# Substitutions in an antibody Fv modelled against a GIY-YIG domain protein

The binder covered a largely helical surface, bearing exposed tyrosines and lysines, and an adjacent loop of a GIY-YIG domain-containing protein from Candidatus Yanofskybacteria. Every structure and binding outcome described here was computed rather than measured.

Target sequence: MYFVYIIQYSETKQIYIGSTNNLRHRLIEHNSHNTKSTHRTSGEWSLRYAEIYIDKQNALDREYKLKYHGSAKQKLLKRIEKSLL

Starting Fv: VH: QVQLVQSGGEVKKPGASVKVSCKASGYTLLDVHISWVRQAPGQGLEWMGWIELHNKVRKYAQKVQGRVSMTIDTHTSTANMELRSLRSDDTAVYYCAKLEIVMGLYGWYIKEYVWGQGTTVTVSS VL: DVVMTQSPLSLPVTLGQPASISCRSSQSLDYSGSYSGLSWFQQRPGQSPRRLIYKASTRDSGVPDRFSGSGSGTDFTLKISRVEAEDVGVYYCMQDYDVPFTFGGGTKVEIK

In silico complex, binder last:
Amino acid sequence: MYFVYIIQYSETKQIYIGSTNNLRHRLIEHNSHNTKSTHRTSGEWSLRYAEIYIDKQNALDREYKLKYHGSAKQKLLKRIEKSLL
Amino acid sequence: QVQLVQSGGEVKKPGASVKVSCKASGYTLLDVHISWVRQAPGQGLEWMGWIELHNKVRKYAQKVQGRVSMTIDTHTSTANMELRSLRSDDTAVYYCAKLEIVMGLYGWYIKEYVWGQGTTVTVSS
Amino acid sequence: DVVMTQSPLSLPVTLGQPASISCRSSQSLDYSGSYSGLSWFQQRPGQSPRRLIYKASTRDSGVPDRFSGSGSGTDFTLKISRVEAEDVGVYYCMQDYDVPFTFGGGTKVEIK
Repeated sequence: MYFVYIIQYSETKQIYIGSTNNLRHRLIEHNSHNTKSTHRTSGEWSLRYAEIYIDKQNALDREYKLKYHGSAKQKLLKRIEKSLL
Repeated sequence: QVQLVQSGGEVKKPGASVKVSCKASGYTLLDVHISWVRQAPGQGLEWMGWIELHNKVRKYAQKVQGRVSMTIDTHTSTANMELRSLRSDDTAVYYCAKLEIVMGLYGWYIKEYVWGQGTTVTVSS
Repeated sequence: DVVMTQSPLSLPVTLGQPASISCRSSQSLDYSGSYSGLSWFQQRPGQSPRRLIYKASTRDSGVPDRFSGSGSGTDFTLKISRVEAEDVGVYYCMQDYDVPFTFGGGTKVEIK
């Protein structure tokens, strides 16, 4: 299974969109980079949304669309606005 | 300052292929896309597609889908666009452009947009 | 694909006078709470295009302050406050909001 996900940083509210076959591991990785930096941060990435695809290419195509199609991103963010910080 | 230098002009017959090269004279190691845009004589600009430097992901405009291939050789800092099965309406100046993308909080934008000098491709019988 | 419509197609201007070019998109180009994915390019006769404005209203590096962009949603404007001889050329809007990127048809600026 492949996940297309949205995470959000608690301090800045910055959004990141990605894809993975292991969502738990990927979230740990995102937060590990914050703690290894010499620039200290007080925030944490949290999962806000995910879509599941059986086919890897379907997930990659969806991730690309959300990354490079502002209309698709804005529609999704509006639909899930109560799930965002 | 980054410069883009394109290959020289070409004359081709219908049915042939053309490869236009685009060489960066600086580093393009960031989140960079190489975009290809063409302009038929006396006409406006038409986006043909792009290729992302890091992961080689490509997107082509529907009009040229199936006839175009875009590649990047990072060793030589050279992007190539090949257009196959040429027709007379493919006669145009072909531009490459280097796009530096920045991902913002709610969207993305192109921070830097640098054009090559253009390559004239003439398709005639 | 997002359709970009420019007007006018031809714009004869007197040196030192203002010029205004309009661009309309078939859908909103706005990122909520932020900027719009709309750029303006200048192509002087015989030259490659160069970008003047991005994010609808941000001047690119080295672009004179007589060039300004404005607008949001589907309606955008490029203004030249005082036209100079070197401003002759064709001006294009481009949306960089949805791939594939699409250009307006162009506006030819000429000195009358």

Numbering is sequential along each chain. Binder residues are prefixed HC (heavy chain) or LC (light chain); unprefixed residues belong to the target.

In the starting model, HC His33, Trp50, Val57, Lys59 and Trp108 gathered around Tyr64 and Tyr68, while CDR-H3 reached toward Lys13, Gln14 and Lys67. CDR-L1 and CDR-L3 covered the stretch from Tyr68 to Gln74. Each mutant was made from, and compared with, the best design so far, termed the parent.

## 1. LC D30E/Y97G

With LC D30E/Y97G in place, predicted binding fell. LC Asp30 had only grazed Gln74, whereas LC Tyr97 in CDR-L3 had rested against Gly70 and Ser71 and hydrogen-bonded to the Gly70 backbone. The mutant could not be placed reliably. Losing the ring was a plausible cause, although the substitutions were not separated.

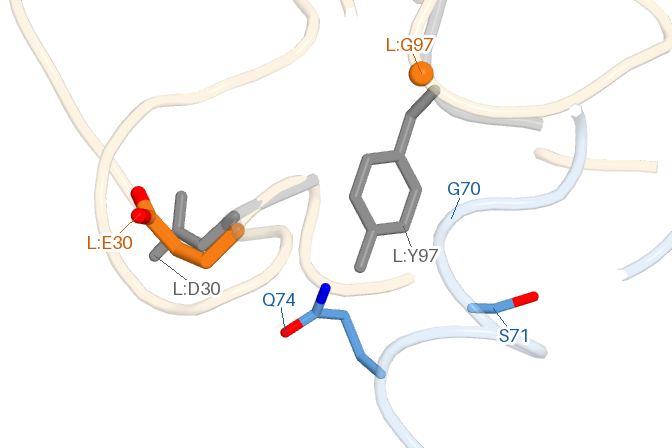
LC Y97G/D30E is overlaid on the parent's pose near Gly70, Ser71 and Gln74, with old side chains gray, new ones orange and target residues blue. In every panel, a dashed line is a polar contact in that particular model; the text follows the consensus of the predictions, so the two can differ.

## 2. HC L105I with LC D30P

HC L105I with LC D30P pushed predicted binding downward. HC Leu105 in CDR-H3 had lain against Lys13 and Gln14, and LC Asp30 at the edge of Gln74. No dependable pose emerged. Proline may have distorted CDR-L1, but the pair could not show which substitution was responsible.

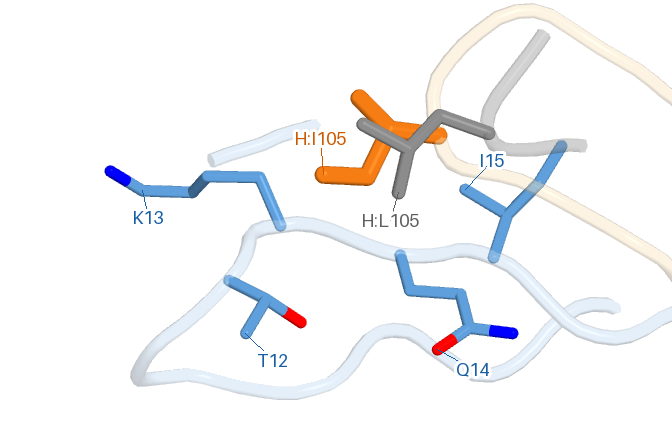
HC L105I is shown with target residues Thr12, Lys13, Gln14 and Ile15.

## 3. HC K59R with LC Y31P

Introducing HC K59R with LC Y31P decreased predicted affinity. HC Lys59 had leaned on Tyr64, and LC Tyr31 had covered Gly70 and Gln74. The mutant's pose was uncertain. Exchanging an aromatic ring for backbone-restricting proline seemed the harsher change, though neither was tested alone.

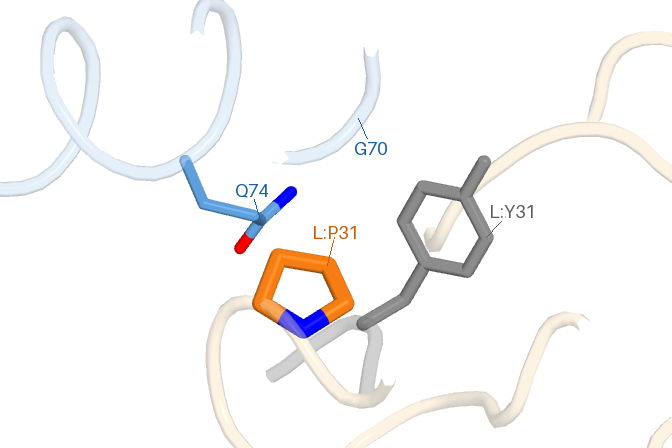
LC Y31P is overlaid on the parent's pose beside Gly70 and Gln74.

## 4. LC Y97H/D98S

With LC Y97H/D98S, modelled binding weakened. Beside LC Tyr97, LC Asp98 had contacted His69 and hydrogen-bonded to Ser71 and the backbone of Gly70 and Ser71. The smaller replacements may have failed to cap this helix end, but no trustworthy pose was available to confirm it.

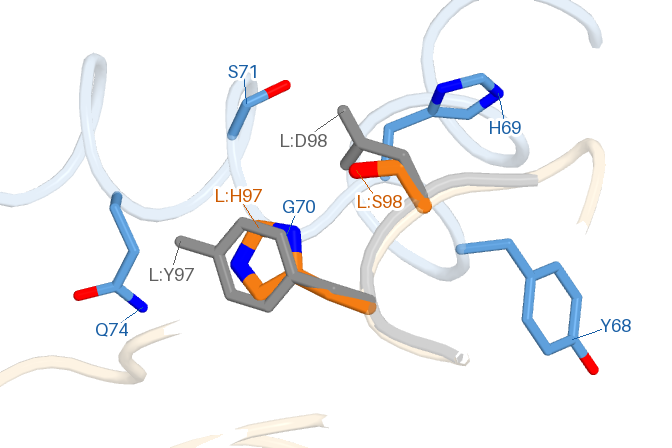
LC Y97H/D98S is overlaid on the parent's pose near Tyr68, His69, Gly70, Ser71 and Gln74.

## 5. LC Y97I

LC Y97I alone drove predicted binding down. The tyrosine's contacts with Gly70 and Ser71 gave way to an unresolved binding mode. Hydrophobic bulk was evidently insufficient, suggesting that the flat ring, its hydroxyl or both mattered here.

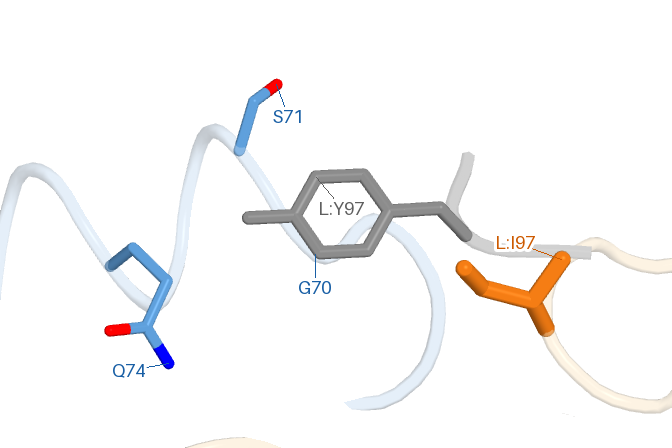
LC Y97I is shown with Gly70, Ser71 and Gln74.

## 6. HC M103Q

Introducing HC M103Q greatly increased predicted affinity. Methionine at this CDR-H3 position had made only nonpolar contact with Lys67 and Tyr68. Glutamine stayed against Lys67 and hydrogen-bonded to its backbone and to Lys73, while its own main chain bonded to Gln14. HC Trp108 lost its bond to the Lys67 backbone. An amide of similar length probably suited these polar surroundings better than a thioether. This mutant became the parent.

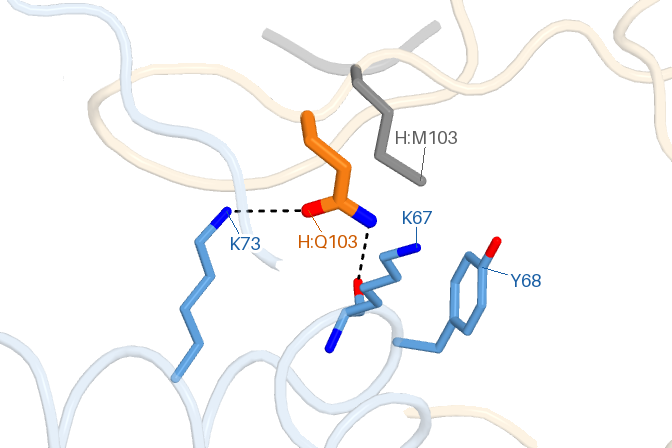
HC M103Q is shown with Lys67, Tyr68 and Lys73.

## 7. HC N55R/G104D

With HC N55R/G104D in place, predicted binding rose. HC Asn55 in CDR-H2 had lacked a stable partner; arginine formed a salt bridge with Glu63, despite approaching the like-charged Lys67. HC Gly104 had skimmed Ile15 and Lys73, and aspartate made a main-chain hydrogen bond to Lys73. HC Gly107 also bonded to Lys73, and LC Tyr97 to Gln74. Either substitution could have produced the gain, and both were carried forward.

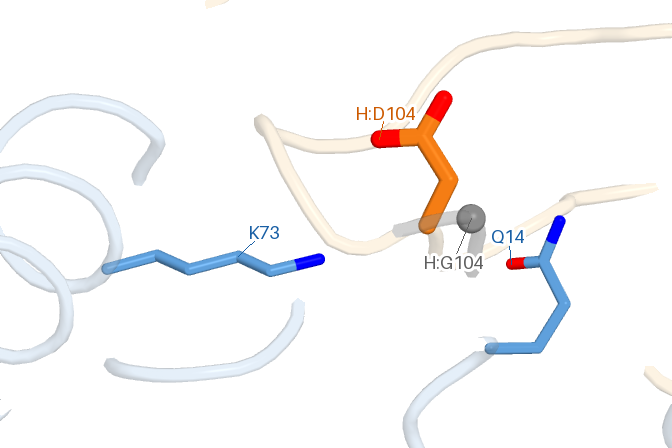
HC G104D is shown with Gln14 and Lys73.

## 8. HC R55K

HC R55K moved predicted binding little in either direction. Lysine reproduced both the Glu63 salt bridge and the proximity to Lys67, and HC Trp108 gained contact with Lys67. Either long cationic side chain apparently served. The parent kept arginine.

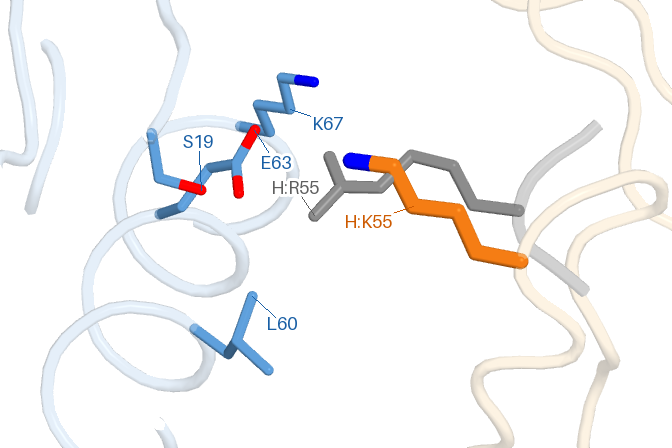
HC R55K is shown with Ser19, Leu60, Glu63 and Lys67.

## 9. HC L105I

Introducing HC L105I by itself increased predicted affinity. Leucine had rested on Lys13; isoleucine also reached Leu84 and paired its backbone with that of Lys13. HC Gln103 now lay against Ile15 and paired with its backbone, and LC Tyr97 bonded to the Ser71 backbone. These gains apparently outweighed the lost bond from HC Asp104 to Lys73 and lost LC Asp98 contacts with His69 and Ser71.

Beta-branching favors extended conformations and may have aligned CDR-H3 with the target strand. The decline in mutant 2 thus more likely reflected LC D30P or the different parent. This mutant became the parent.

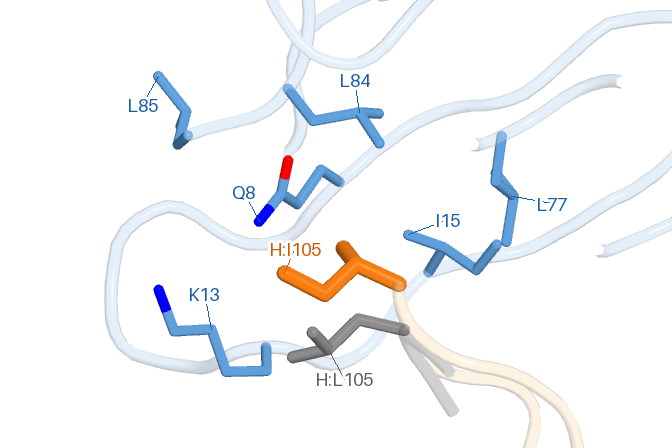
HC L105I is shown with Gln8, Lys13, Ile15, Leu77, Leu84 and Leu85.

## 10. HC V57M

With HC V57M in place, predicted binding stayed about level. Methionine, like valine, sat against Tyr64, and its extra length found no new partner. Valine was retained.

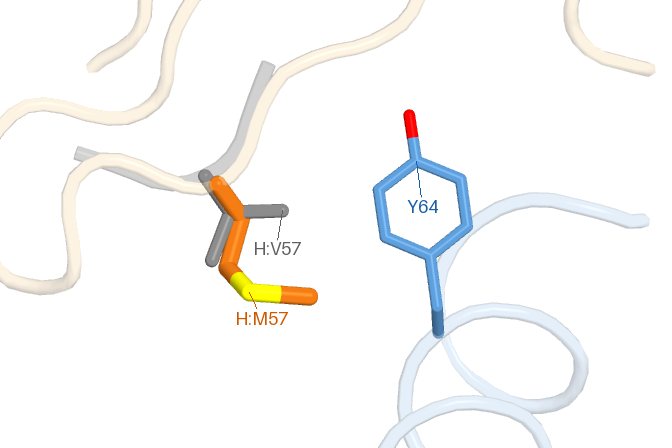
HC V57M is shown with Tyr64.

## 11. LC D98R

LC D98R lowered predicted binding. Aspartate had hydrogen-bonded to the Gly70 backbone, whereas arginine held no lasting contact and the pose shifted. HC Leu29 met Tyr16 and Glu29, and HC Asp31 formed a salt bridge with Lys67, but HC Ile105 left Leu84 and LC Asp30 lost a backbone bond to Gln74. A long cation was probably ill suited to the start of a helix, where exposed backbone amides favor acceptors. The parent was kept.

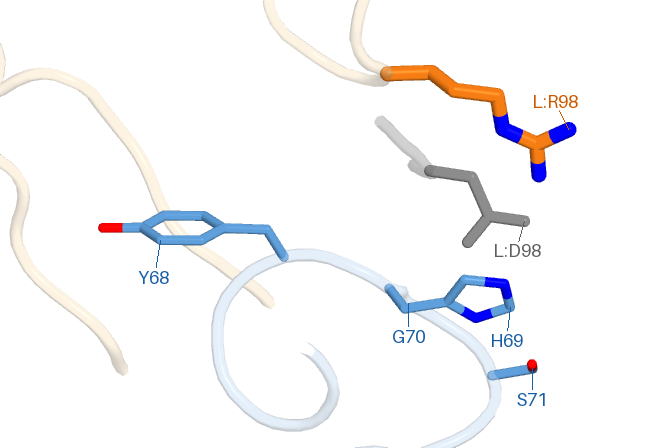
LC D98R is shown with Tyr68, His69, Gly70 and Ser71.

## 12. HC D104E

Introducing HC D104E sharply decreased predicted affinity. Aspartate had only brushed the surface around Lys13, Ile15 and Lys73. Glutamate made a main-chain bond to Lys73, and LC Asp98 regained contacts with His69 and Ser71. However, HC Gln103 and Ile105 lost their backbone pairing with Ile15 and Lys13. One extra methylene seemingly pulled the loop out of alignment, and aspartate was retained.

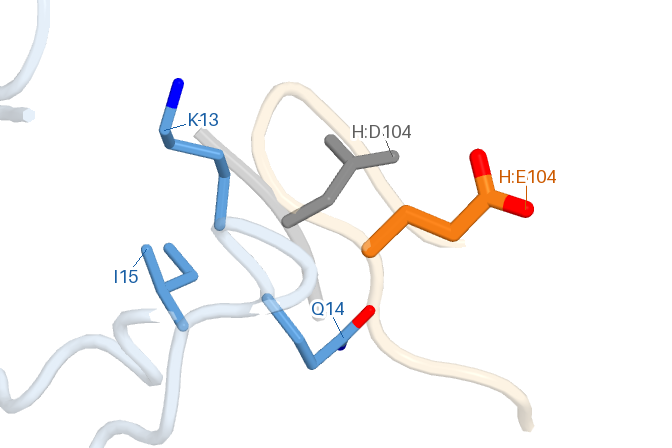
HC D104E is shown with Lys13, Gln14 and Ile15.

## 13. HC I105R with LC S32G

With HC I105R and LC S32G, predicted binding fell. Arginine still touched Lys13 and bonded through its main chain to Gln14, but lacked isoleucine's backbone pairing and Leu84 contact. Glycine lost the main-chain bond from LC Ser32 to Gln74. The HC Gln103 pairing with Ile15 and the HC Arg55 salt bridge also disappeared. Both substitutions may have contributed, and neither was kept.

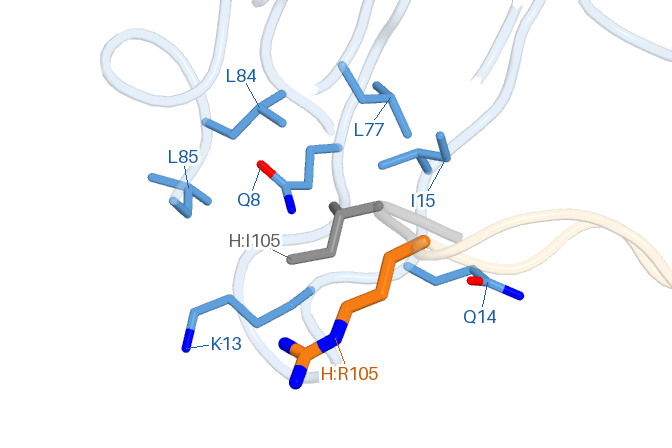
HC I105R is shown with Gln8, Lys13, Gln14, Ile15, Leu77, Leu84 and Leu85.

## 14. LC D30W

LC D30W pushed modelled binding downward. Tryptophan preserved aspartate's main-chain bond to Gln74, and HC Asp104 regained its bond to Lys73. The contacts did not explain the decline. The parent was unchanged.

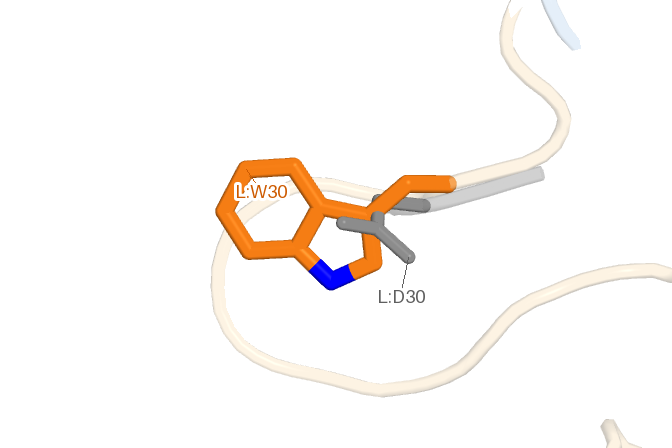
LC D30W is shown with no target residue near enough to be drawn.

## 15. HC I105L with LC D98E

Introducing HC I105L with LC D98E decreased predicted affinity. Leucine made only glancing contact with Lys13 and Leu84, and backbone pairing with both Lys13 and Ile15 was lost. Glutamate exchanged aspartate's Gly70 bond for contact with His69 and bonds to Ser71. The decline was consistent with reversing the gain in mutant 9, although the glutamate's share was unknown. Neither substitution was kept.

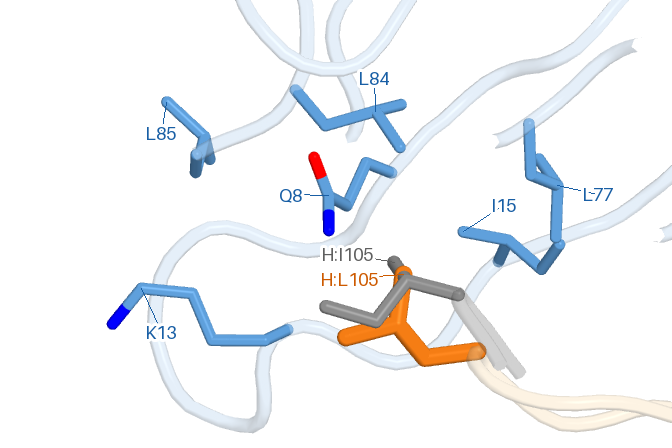
HC I105L is shown with Gln8, Lys13, Ile15, Leu77, Leu84 and Leu85.

## Final design and preferences of the target

The best design was mutant 9, carrying HC N55R/M103Q/G104D/L105I and the original light chain. Its interface was modelled with confidence, and its predicted binding far exceeded that of the starting Fv.

Final Fv: VH: QVQLVQSGGEVKKPGASVKVSCKASGYTLLDVHISWVRQAPGQGLEWMGWIELHRKVRKYAQKVQGRVSMTIDTHTSTANMELRSLRSDDTAVYYCAKLEIVQDIYGWYIKEYVWGQGTTVTVSS VL: DVVMTQSPLSLPVTLGQPASISCRSSQSLDYSGSYSGLSWFQQRPGQSPRRLIYKASTRDSGVPDRFSGSGSGTDFTLKISRVEAEDVGVYYCMQDYDVPFTFGGGTKVEIK

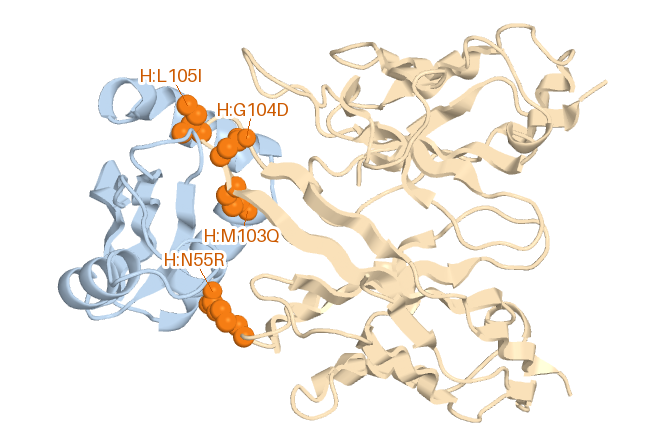
The final complex is shown with the target pale blue, the binder pale orange and side chains differing from the start as orange spheres.

The predictions favored a CDR-H3 whose backbone paired with Lys13 and Ile15. This arrangement combined an amide at HC 103, bonding to Lys67 and Lys73, the short aspartate at HC 104, and beta-branched isoleucine at HC 105 against Leu84. Arginine or lysine at HC 55 complemented Glu63, and valine or methionine at HC 57 suited Tyr64. HC His33, Trp50 and Trp108 surrounded Tyr68 but were never varied. On the light chain, the models favored retaining tyrosines at LC 31 and 97 over Gly70, and aspartate at LC 98.

Predicted binding suffered with glutamate at HC 104, arginine at LC 98, and every mutant that replaced LC Asp30 or Tyr97 or placed proline in CDR-L1, though several of these were tested only in pairs. New hydrogen bonds elsewhere did not compensate when the CDR-H3 backbone pairing was lost.